# Side-chain replacements in a nanobody against a Mur ligase domain

The target was a Mur ligase N-terminal catalytic domain-containing protein from a Chloroflexota bacterium, possibly just one domain of it.

Target sequence: MRLDELARGAGAVLEGDPEVEITGIAYDSRRVSPGDLFVAVHGLHVDGHHYVGDAVAKGAAAIALERRVEVPKGVAVLRMPSTRIGLAELSAEFYGPVR

Starting nanobody sequence: EVQLAESGGGLVEPGGSLRLSCAASGRIFLIVLMGWGRQAPGKQRELVATIDLVGDAKYVDSVKGRFTISRDNAKNTVYLQMNSLKPEDTAVYYCNALARLLSGPTDDSWGQGTQVTVSS

Computed backbone of the complex, before any changes:
Amino acid sequence: MRLDELARGAGAVLEGDPEVEITGIAYDSRRVSPGDLFVAVHGLHVDGHHYVGDAVAKGAAAIALERRVEVPKGVAVLRMPSTRIGLAELSAEFYGPVR
Amino acid sequence: EVQLAESGGGLVEPGGSLRLSCAASGRIFLIVLMGWGRQAPGKQRELVATIDLVGDAKYVDSVKGRFTISRDNAKNTVYLQMNSLKPEDTAVYYCNALARLLSGPTDDSWGQGTQVTVSS
Repeated sequence: MRLDELARGAGAVLEGDPEVEITGIAYDSRRVSPGDLFVAVHGLHVDGHHYVGDAVAKGAAAIALERRVEVPKGVAVLRMPSTRIGLAELSAEFYGPVR
Repeated sequence: EVQLAESGGGLVEPGGSLRLSCAASGRIFLIVLMGWGRQAPGKQRELVATIDLVGDAKYVDSVKGRFTISRDNAKNTVYLQMNSLKPEDTAVYYCNALARLLSGPTDDSWGQGTQVTVSS
């Protein structure tokens, strides 16, 4: 799914290449696969915003954030007020009935 | 708008087991995460286990290896199998669901809780 379609469906602000292809959604940096959108949420142990670099190193094609953190150069970003709510919105768009 | 109904709590001896269940209902399009939190007397509620829509489970260190979370997507139900229970596991256990509704806002809800008591 194209990043711009995913951003529009979730009401997120897109920064970067709108044509990035997203092949999965991850919110745990340790489980990122190439092509994933990494959604930085507060997990059971850690704040995912501290692991953006790790997610990109594992092949994240784009990053979703609720606050400003350092992002590797050239990586597309989705910005939203709440990444926990955004995870639900993005997952519904990606995994739900597609058009 | 999501209603969560917990069951399975009770009194158990140390080393014993309990299985908690939580059924989610409402006008649900998709449940992204389900989980269990617990609140011991005098403490803040803490999440202890979560499971996502593809079955990926996560646990806090204090329950890892003893608790198993699972979900049945057809029933919108989450389970927590609690083995090797210890007195420090005594708490009210709350179900949590992060859900996209058919209409209306994304819902991040907690149930009313079920008491688990582990006593010697």

The site comprised a helical stretch from Arg84 to Tyr95 and loops around Tyr27, Leu44 and Pro97. Numbering runs sequentially along each chain, without an antibody scheme. All structures and binding outcomes were computed, not measured. Each trial was compared with the parent sequence, the best design up to that point.

## Trial 1: p.Val32Trp + p.Asp52Leu + p.Lys58Arg

With p.Val32Trp + p.Asp52Leu + p.Lys58Arg on the binder, predicted binding fell. No reliable pose emerged. In the parent, Val32 had rested against the target's helix, Asp52 had hydrogen-bonded to target Tyr27, and Lys58 had paired with target Asp28. No single replacement could be blamed.

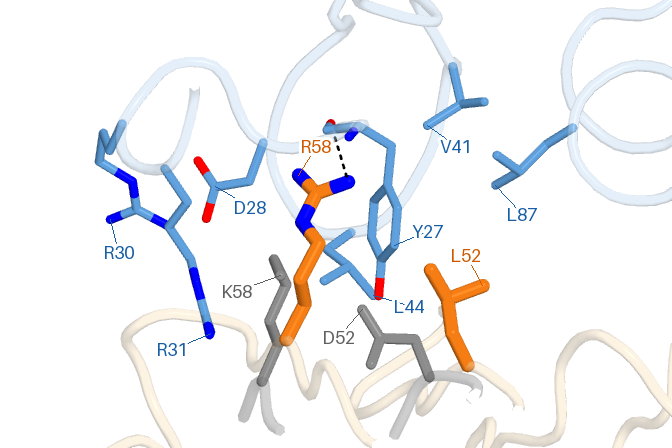
Replacements p.Lys58Arg and p.Asp52Leu near target Tyr27 and Asp28, with old side chains gray, new ones orange and target residues blue. The close-ups each come from a single predicted structure, whose polar contacts are dashed; only those that persist from model to model count as bonds in the text.

## Trial 2: p.Phe29Gly + p.Leu53Asn

Against the parent sequence, the p.Phe29Gly + p.Leu53Asn variant lost on predicted affinity. Its placement was uncertain. Phe29 had covered target Ala92, Gly96 and Pro97, and Leu53 had met target Tyr95, so stripping away hydrophobic surface was a plausible cause.

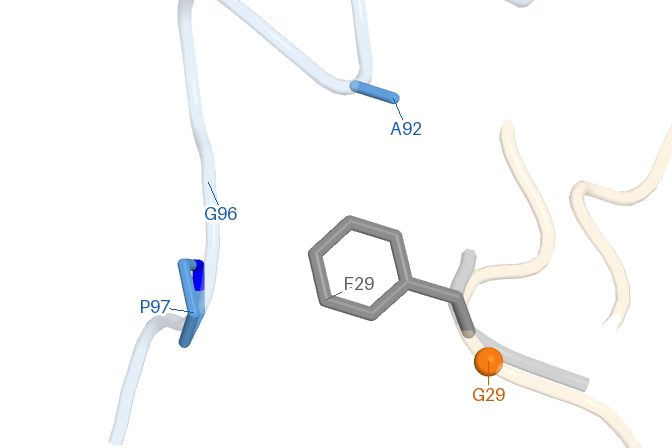
Replacement p.Phe29Gly beside target Ala92, Gly96 and Pro97.

## Trial 3: p.Val32Trp + p.Leu98Tyr

The modelled grip of the p.Val32Trp + p.Leu98Tyr variant loosened sharply. It could not be positioned with confidence. Both original side chains had touched target Ala88, where two large aromatics may have lacked room.

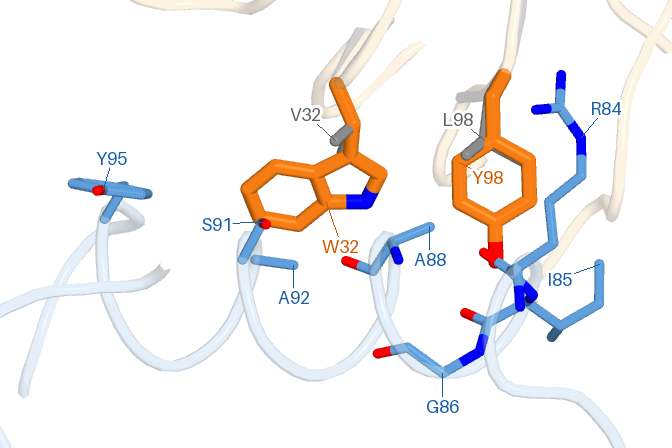
Replacements p.Val32Trp and p.Leu98Tyr, laid onto the parent's pose, near target Arg84, Ala88 and Ser91.

## Trial 4: p.Phe29Tyr + p.Val32Ala

The p.Phe29Tyr + p.Val32Ala variant's predicted affinity increased. Tyr29 kept only target Ala92, while Ala32 kept Ala88 but gave up Leu87 and Ser91. Elsewhere, binder Val54 reached target Tyr95 and binder Thr106 left Ala88. A smaller residue 32 may have let the nanobody settle differently, though neither replacement was isolated. Both were carried forward.

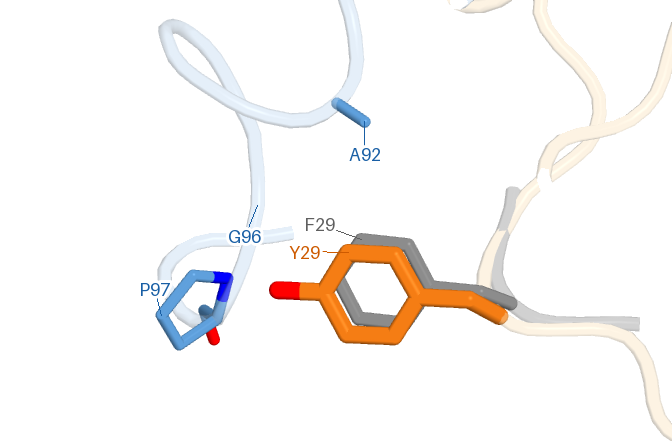
Replacement p.Phe29Tyr beside target Ala92, Gly96 and Pro97.

## Trial 5: p.Tyr29Ser + p.Tyr59Leu

For p.Tyr29Ser + p.Tyr59Leu, the computed verdict was a decline in affinity. The pose became unreliable. Tyr59 had only grazed target Leu44, which made loss of the Tyr29 ring against target Ala92 the likelier explanation.

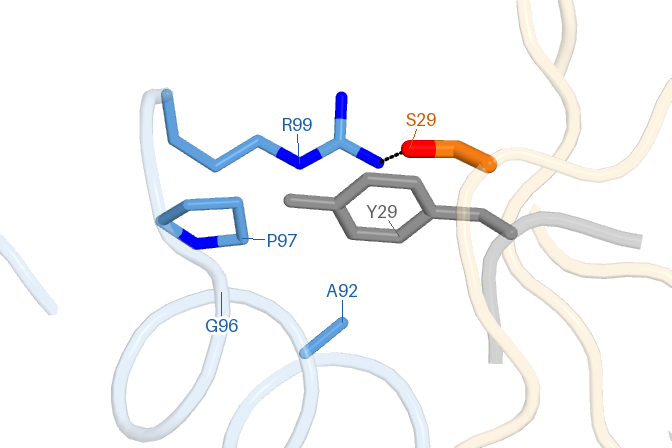
Replacement p.Tyr29Ser near target Ala92, Gly96 and Pro97.

## Trial 6: p.Lys58Met

When p.Lys58Met was applied, predicted binding rose substantially. Methionine surrendered the CDR2 lysine's salt bridge to target Asp28 but still lay against Tyr27 and Asp28. Binder Thr50 gained packing and hydrogen bonds with Tyr27, while binder Asp52 lost its hydrogen bond there. An uncharged, flexible chain apparently suited this aromatic neighbourhood better than an ion pair did. Met58 joined the parent sequence.

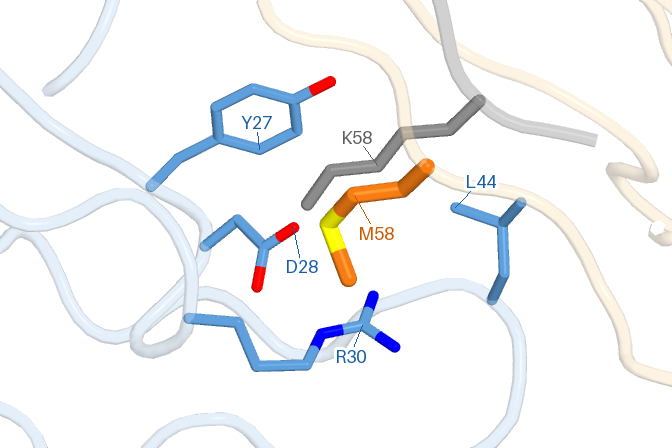
Replacement p.Lys58Met among target Tyr27, Asp28, Arg30 and Leu44.

## Trial 7: p.Asp52Ser

With p.Asp52Ser on the binder, predicted binding stayed about level. Serine touched target Tyr27 as aspartate had, although binder Thr50 lost a backbone hydrogen bond to that residue. The negative charge seemed dispensable, but the parent kept Asp52.

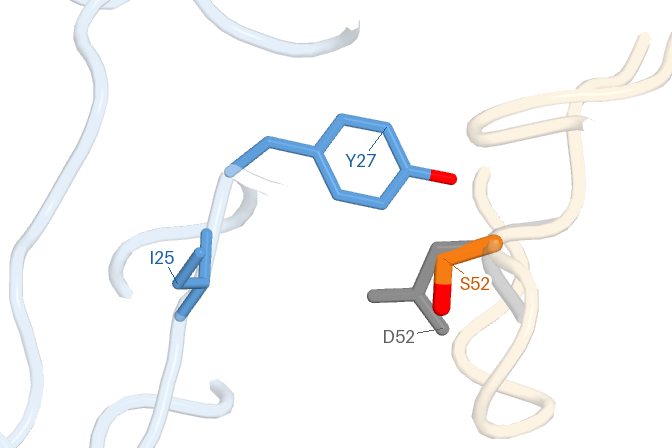
Replacement p.Asp52Ser beside target Ile25 and Tyr27.

## Trial 8: p.Ala32Val + p.Asp108Glu

Against the parent sequence, the p.Ala32Val + p.Asp108Glu variant lost heavily on predicted affinity. No dependable complex was modelled. Valine restored bulk against target Ala88, and glutamate lengthened the acid paired with target Arg84. Since the starting design had accommodated Val32, disturbing that salt bridge may have contributed.

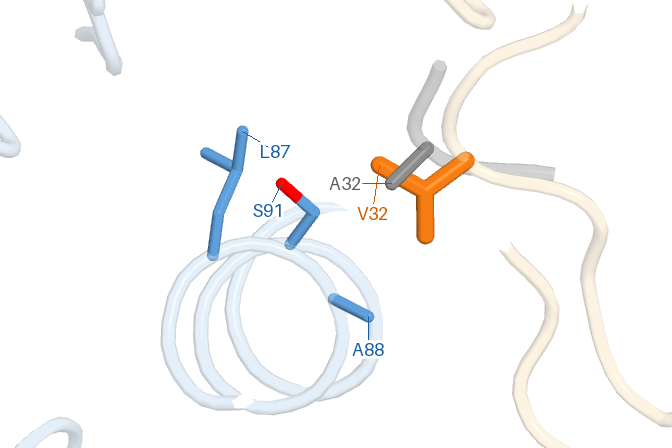
Replacement p.Ala32Val facing target Leu87, Ala88 and Ser91.

## Trial 9: p.Leu53Ile + p.Asp56Ser + p.Arg100Lys

The modelled grip of the p.Leu53Ile + p.Asp56Ser + p.Arg100Lys variant tightened. Ile53 stayed on target Tyr95, and Lys100 preserved the contact with target Ala92 and salt bridge to Glu89. Ser56 kept a backbone hydrogen bond to target Tyr27 and exchanged the salt bridge to Arg31 for a hydrogen bond. These modest shifts did not identify the source of the gain. All three replacements were retained.

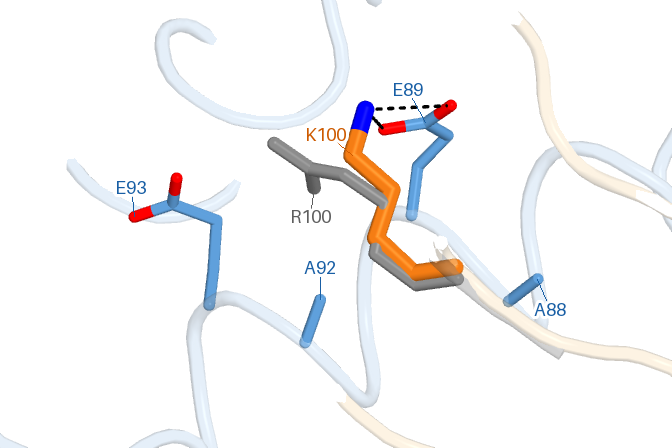
Replacement p.Arg100Lys near target Glu89 and Ala92.

## Trial 10: p.Leu98Arg + p.Lys100Glu

The p.Leu98Arg + p.Lys100Glu variant's predicted affinity decreased steeply. Its pose was unresolved. In CDR3, Leu98 had nestled against target Arg84, Leu87 and Ala88, and Lys100 had paired with target Glu89. The replacements probably set like charges together at Arg84 and Glu89.

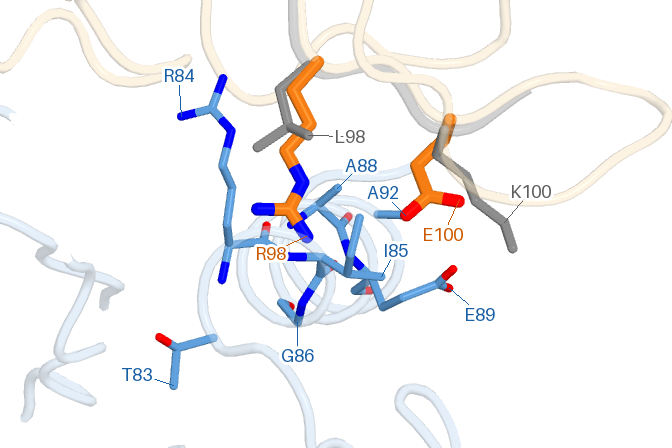
Replacements p.Lys100Glu and p.Leu98Arg, laid onto the parent's pose, near target Arg84, Ala88 and Glu89.

## Trial 11: p.Val54Pro

For p.Val54Pro, the computed verdict was no real change in affinity. Proline met target Tyr95 as valine had, suggesting that either compact hydrophobic residue would serve. The parent sequence stood.

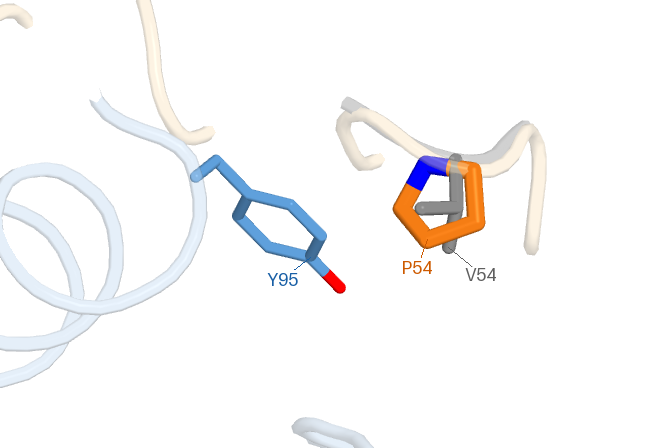
Replacement p.Val54Pro beside target Tyr95.

## Trial 12: p.Val54Pro + p.Pro105Thr

When p.Val54Pro + p.Pro105Thr was applied, predicted binding went up. Pro54 again met target Tyr95, and binder Leu33 gained target Leu87. Because Pro54 alone had been neutral, the benefit pointed to Thr105 or the combination. Neither residue at 105 made steady target contact, so an indirect effect on CDR3 shape was possible. Both replacements were adopted.

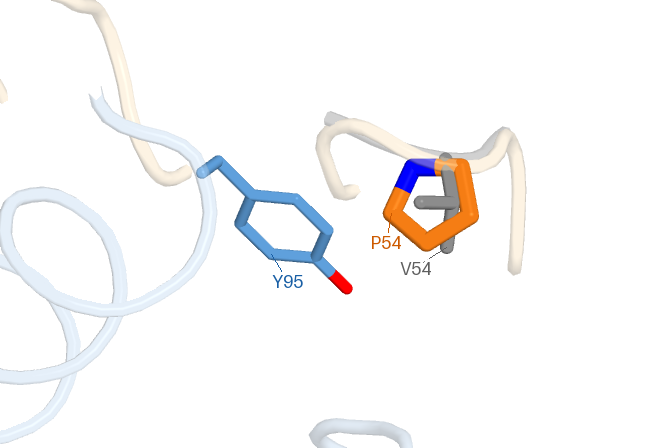
Replacement p.Val54Pro next to target Tyr95.

## Trial 13: p.Leu30Phe + p.Leu33Met + p.Tyr59Arg

With p.Leu30Phe + p.Leu33Met + p.Tyr59Arg on the binder, predicted binding dropped markedly. Phe30 added target Gly96 to leucine's contacts, but binder Tyr29 lost it. Met33 no longer reached target Leu87, and Arg59, like tyrosine, merely brushed target Leu44. Binder Thr50 lost its packing against target Tyr27 and Leu44. These losses apparently outweighed the additions, including a hydrogen bond from binder Ser56 to target Arg31.

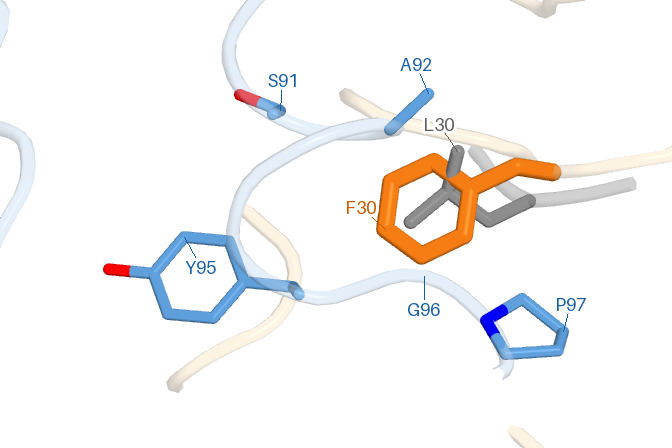
Replacement p.Leu30Phe near target Ser91, Ala92, Tyr95 and Gly96.

## Trial 14: p.Asp52Ile + p.Asp108Gly

Against the parent sequence, the p.Asp52Ile + p.Asp108Gly variant lost badly on predicted affinity. No convincing pose was found. Glycine removed the acid paired with target Arg84, while isoleucine put a branched hydrophobic group beside target Tyr27. Either could have been responsible.

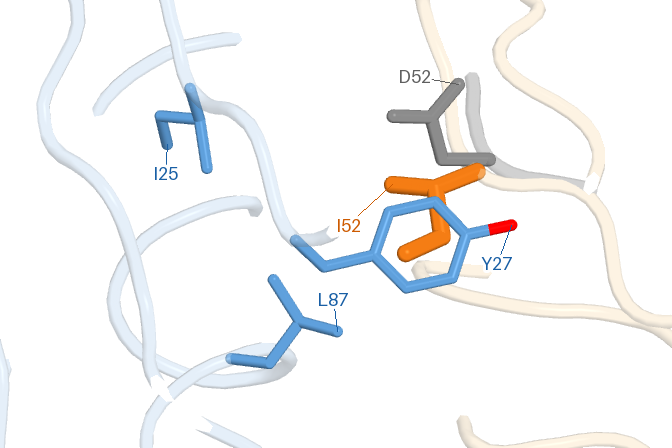
Replacement p.Asp52Ile, laid onto the parent's pose, near target Ile25, Tyr27 and Leu87.

## Trial 15: p.Asp52Thr + p.Met58Phe + p.Leu98Val

The modelled grip of the p.Asp52Thr + p.Met58Phe + p.Leu98Val variant loosened greatly. Its binding geometry was uncertain. Asp52 and Met58 had both touched target Tyr27, where branching or a rigid ring might fit poorly. Valine may also have been too short to replace Leu98 against target Arg84 and Ala88.

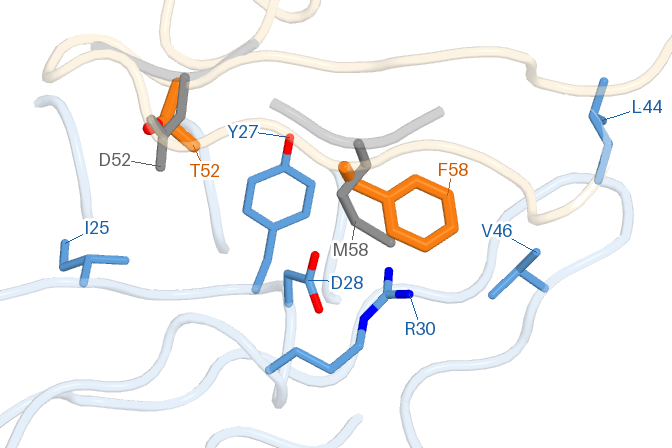
Replacements p.Met58Phe and p.Asp52Thr around target Tyr27, Asp28 and Leu44.

## Trial 16: p.Leu33Ile

The p.Leu33Ile variant's predicted affinity decreased. Isoleucine still touched target Tyr27 and Leu87, but binder Glu46, in the framework, lost its hydrogen bond to target His45. Branching closer to the backbone may have nudged the interface, although the local contacts did not explain the decline.

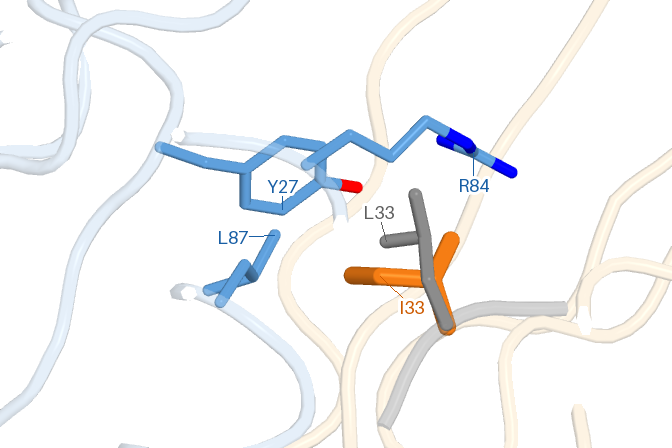
Replacement p.Leu33Ile near target Tyr27, Arg84 and Leu87.

## Trial 17: p.Ile51Phe + p.Ser56Met

For p.Ile51Phe + p.Ser56Met, the computed verdict was a large decline in affinity. Phe51 lost isoleucine's glancing contact with target Tyr27. Met56 leaned on target Arg31, as did Met58, but Ser56's backbone hydrogen bond to Tyr27 vanished. Binder Thr50 also lost its backbone hydrogen bond to Tyr27 and its packing there and on target Leu44. The added bulk probably displaced CDR2.

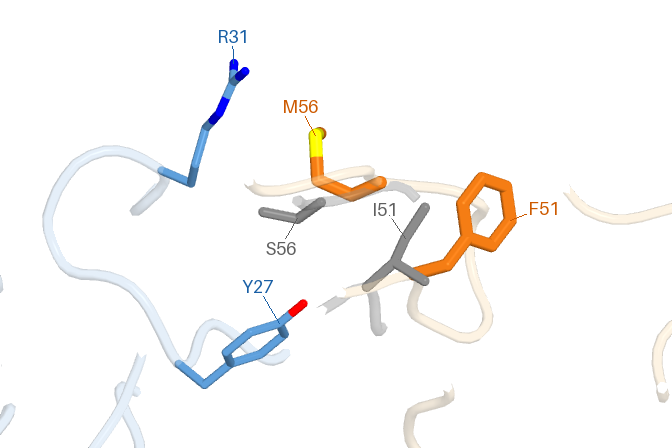
Replacements p.Ser56Met and p.Ile51Phe near target Tyr27 and Arg31.

## Trial 18: p.Pro54Leu + p.Lys100Arg + p.Asp108Leu

When p.Pro54Leu + p.Lys100Arg + p.Asp108Leu was applied, predicted binding fell sharply. No trustworthy pose resulted. Pro54 had touched target Tyr95, and Lys100 target Ala92. Earlier parents had tolerated Arg100, so suspicion fell more on Leu108, which could not form a salt bridge with target Arg84, though Leu54 might also have mattered.

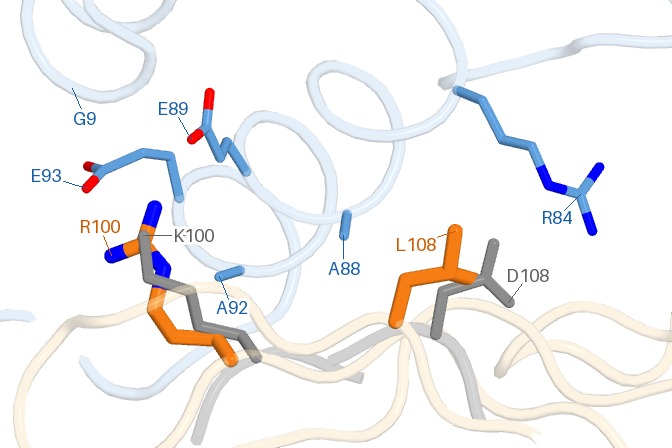
Replacements p.Lys100Arg and p.Asp108Leu near target Arg84, Glu89 and Ala92.

## The resulting design

The best design came from trial 12, with a confidently modelled interface and far stronger predicted binding than the start. It carried p.Phe29Tyr + p.Val32Ala + p.Leu53Ile + p.Val54Pro + p.Asp56Ser + p.Lys58Met + p.Arg100Lys + p.Pro105Thr.

Final nanobody sequence: EVQLAESGGGLVEPGGSLRLSCAASGRIYLIALMGWGRQAPGKQRELVATIDIPGSAMYVDSVKGRFTISRDNAKNTVYLQMNSLKPEDTAVYYCNALAKLLSGTTDDSWGQGTQVTVSS

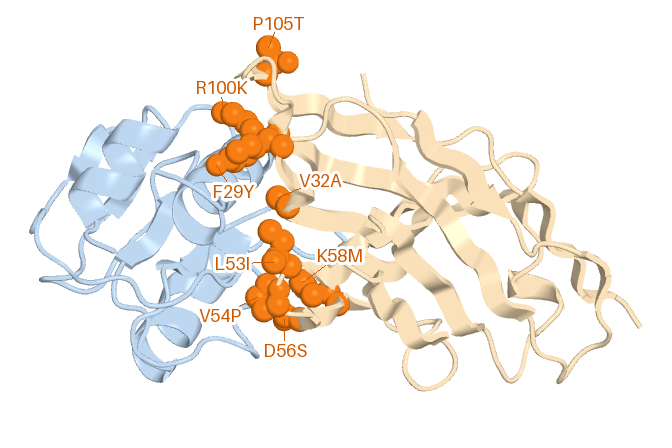
The whole final complex, with the target pale blue, the binder pale orange and side chains differing from the start as orange spheres.

## What this target wants from a binder

Around target Tyr27, the predictions favored uncharged, flexible Met58, the clearest isolated gain, with hydrogen bonds from binder Thr50 and Ser56. Small polar residues suited binder position 52, and leucine outperformed isoleucine at 33.

Along the target's helix, they favored an aromatic at binder position 29, small Ala32 and aliphatic Leu98 against Ala88, and compact hydrophobic residues at 53 and 54 against Tyr95. Binder Leu30 and Lys100 covered target Ala92, while Asn96 and Asp108 engaged target Arg84. Every variant that altered Asp108 fared far worse, though each carried other replacements.

Mostly on the evidence of combined replacements, the predictions argued against bulky residues facing target Ala88, like charges near target Arg84 or Glu89, and changes that pulled binder Thr50 away from target Tyr27.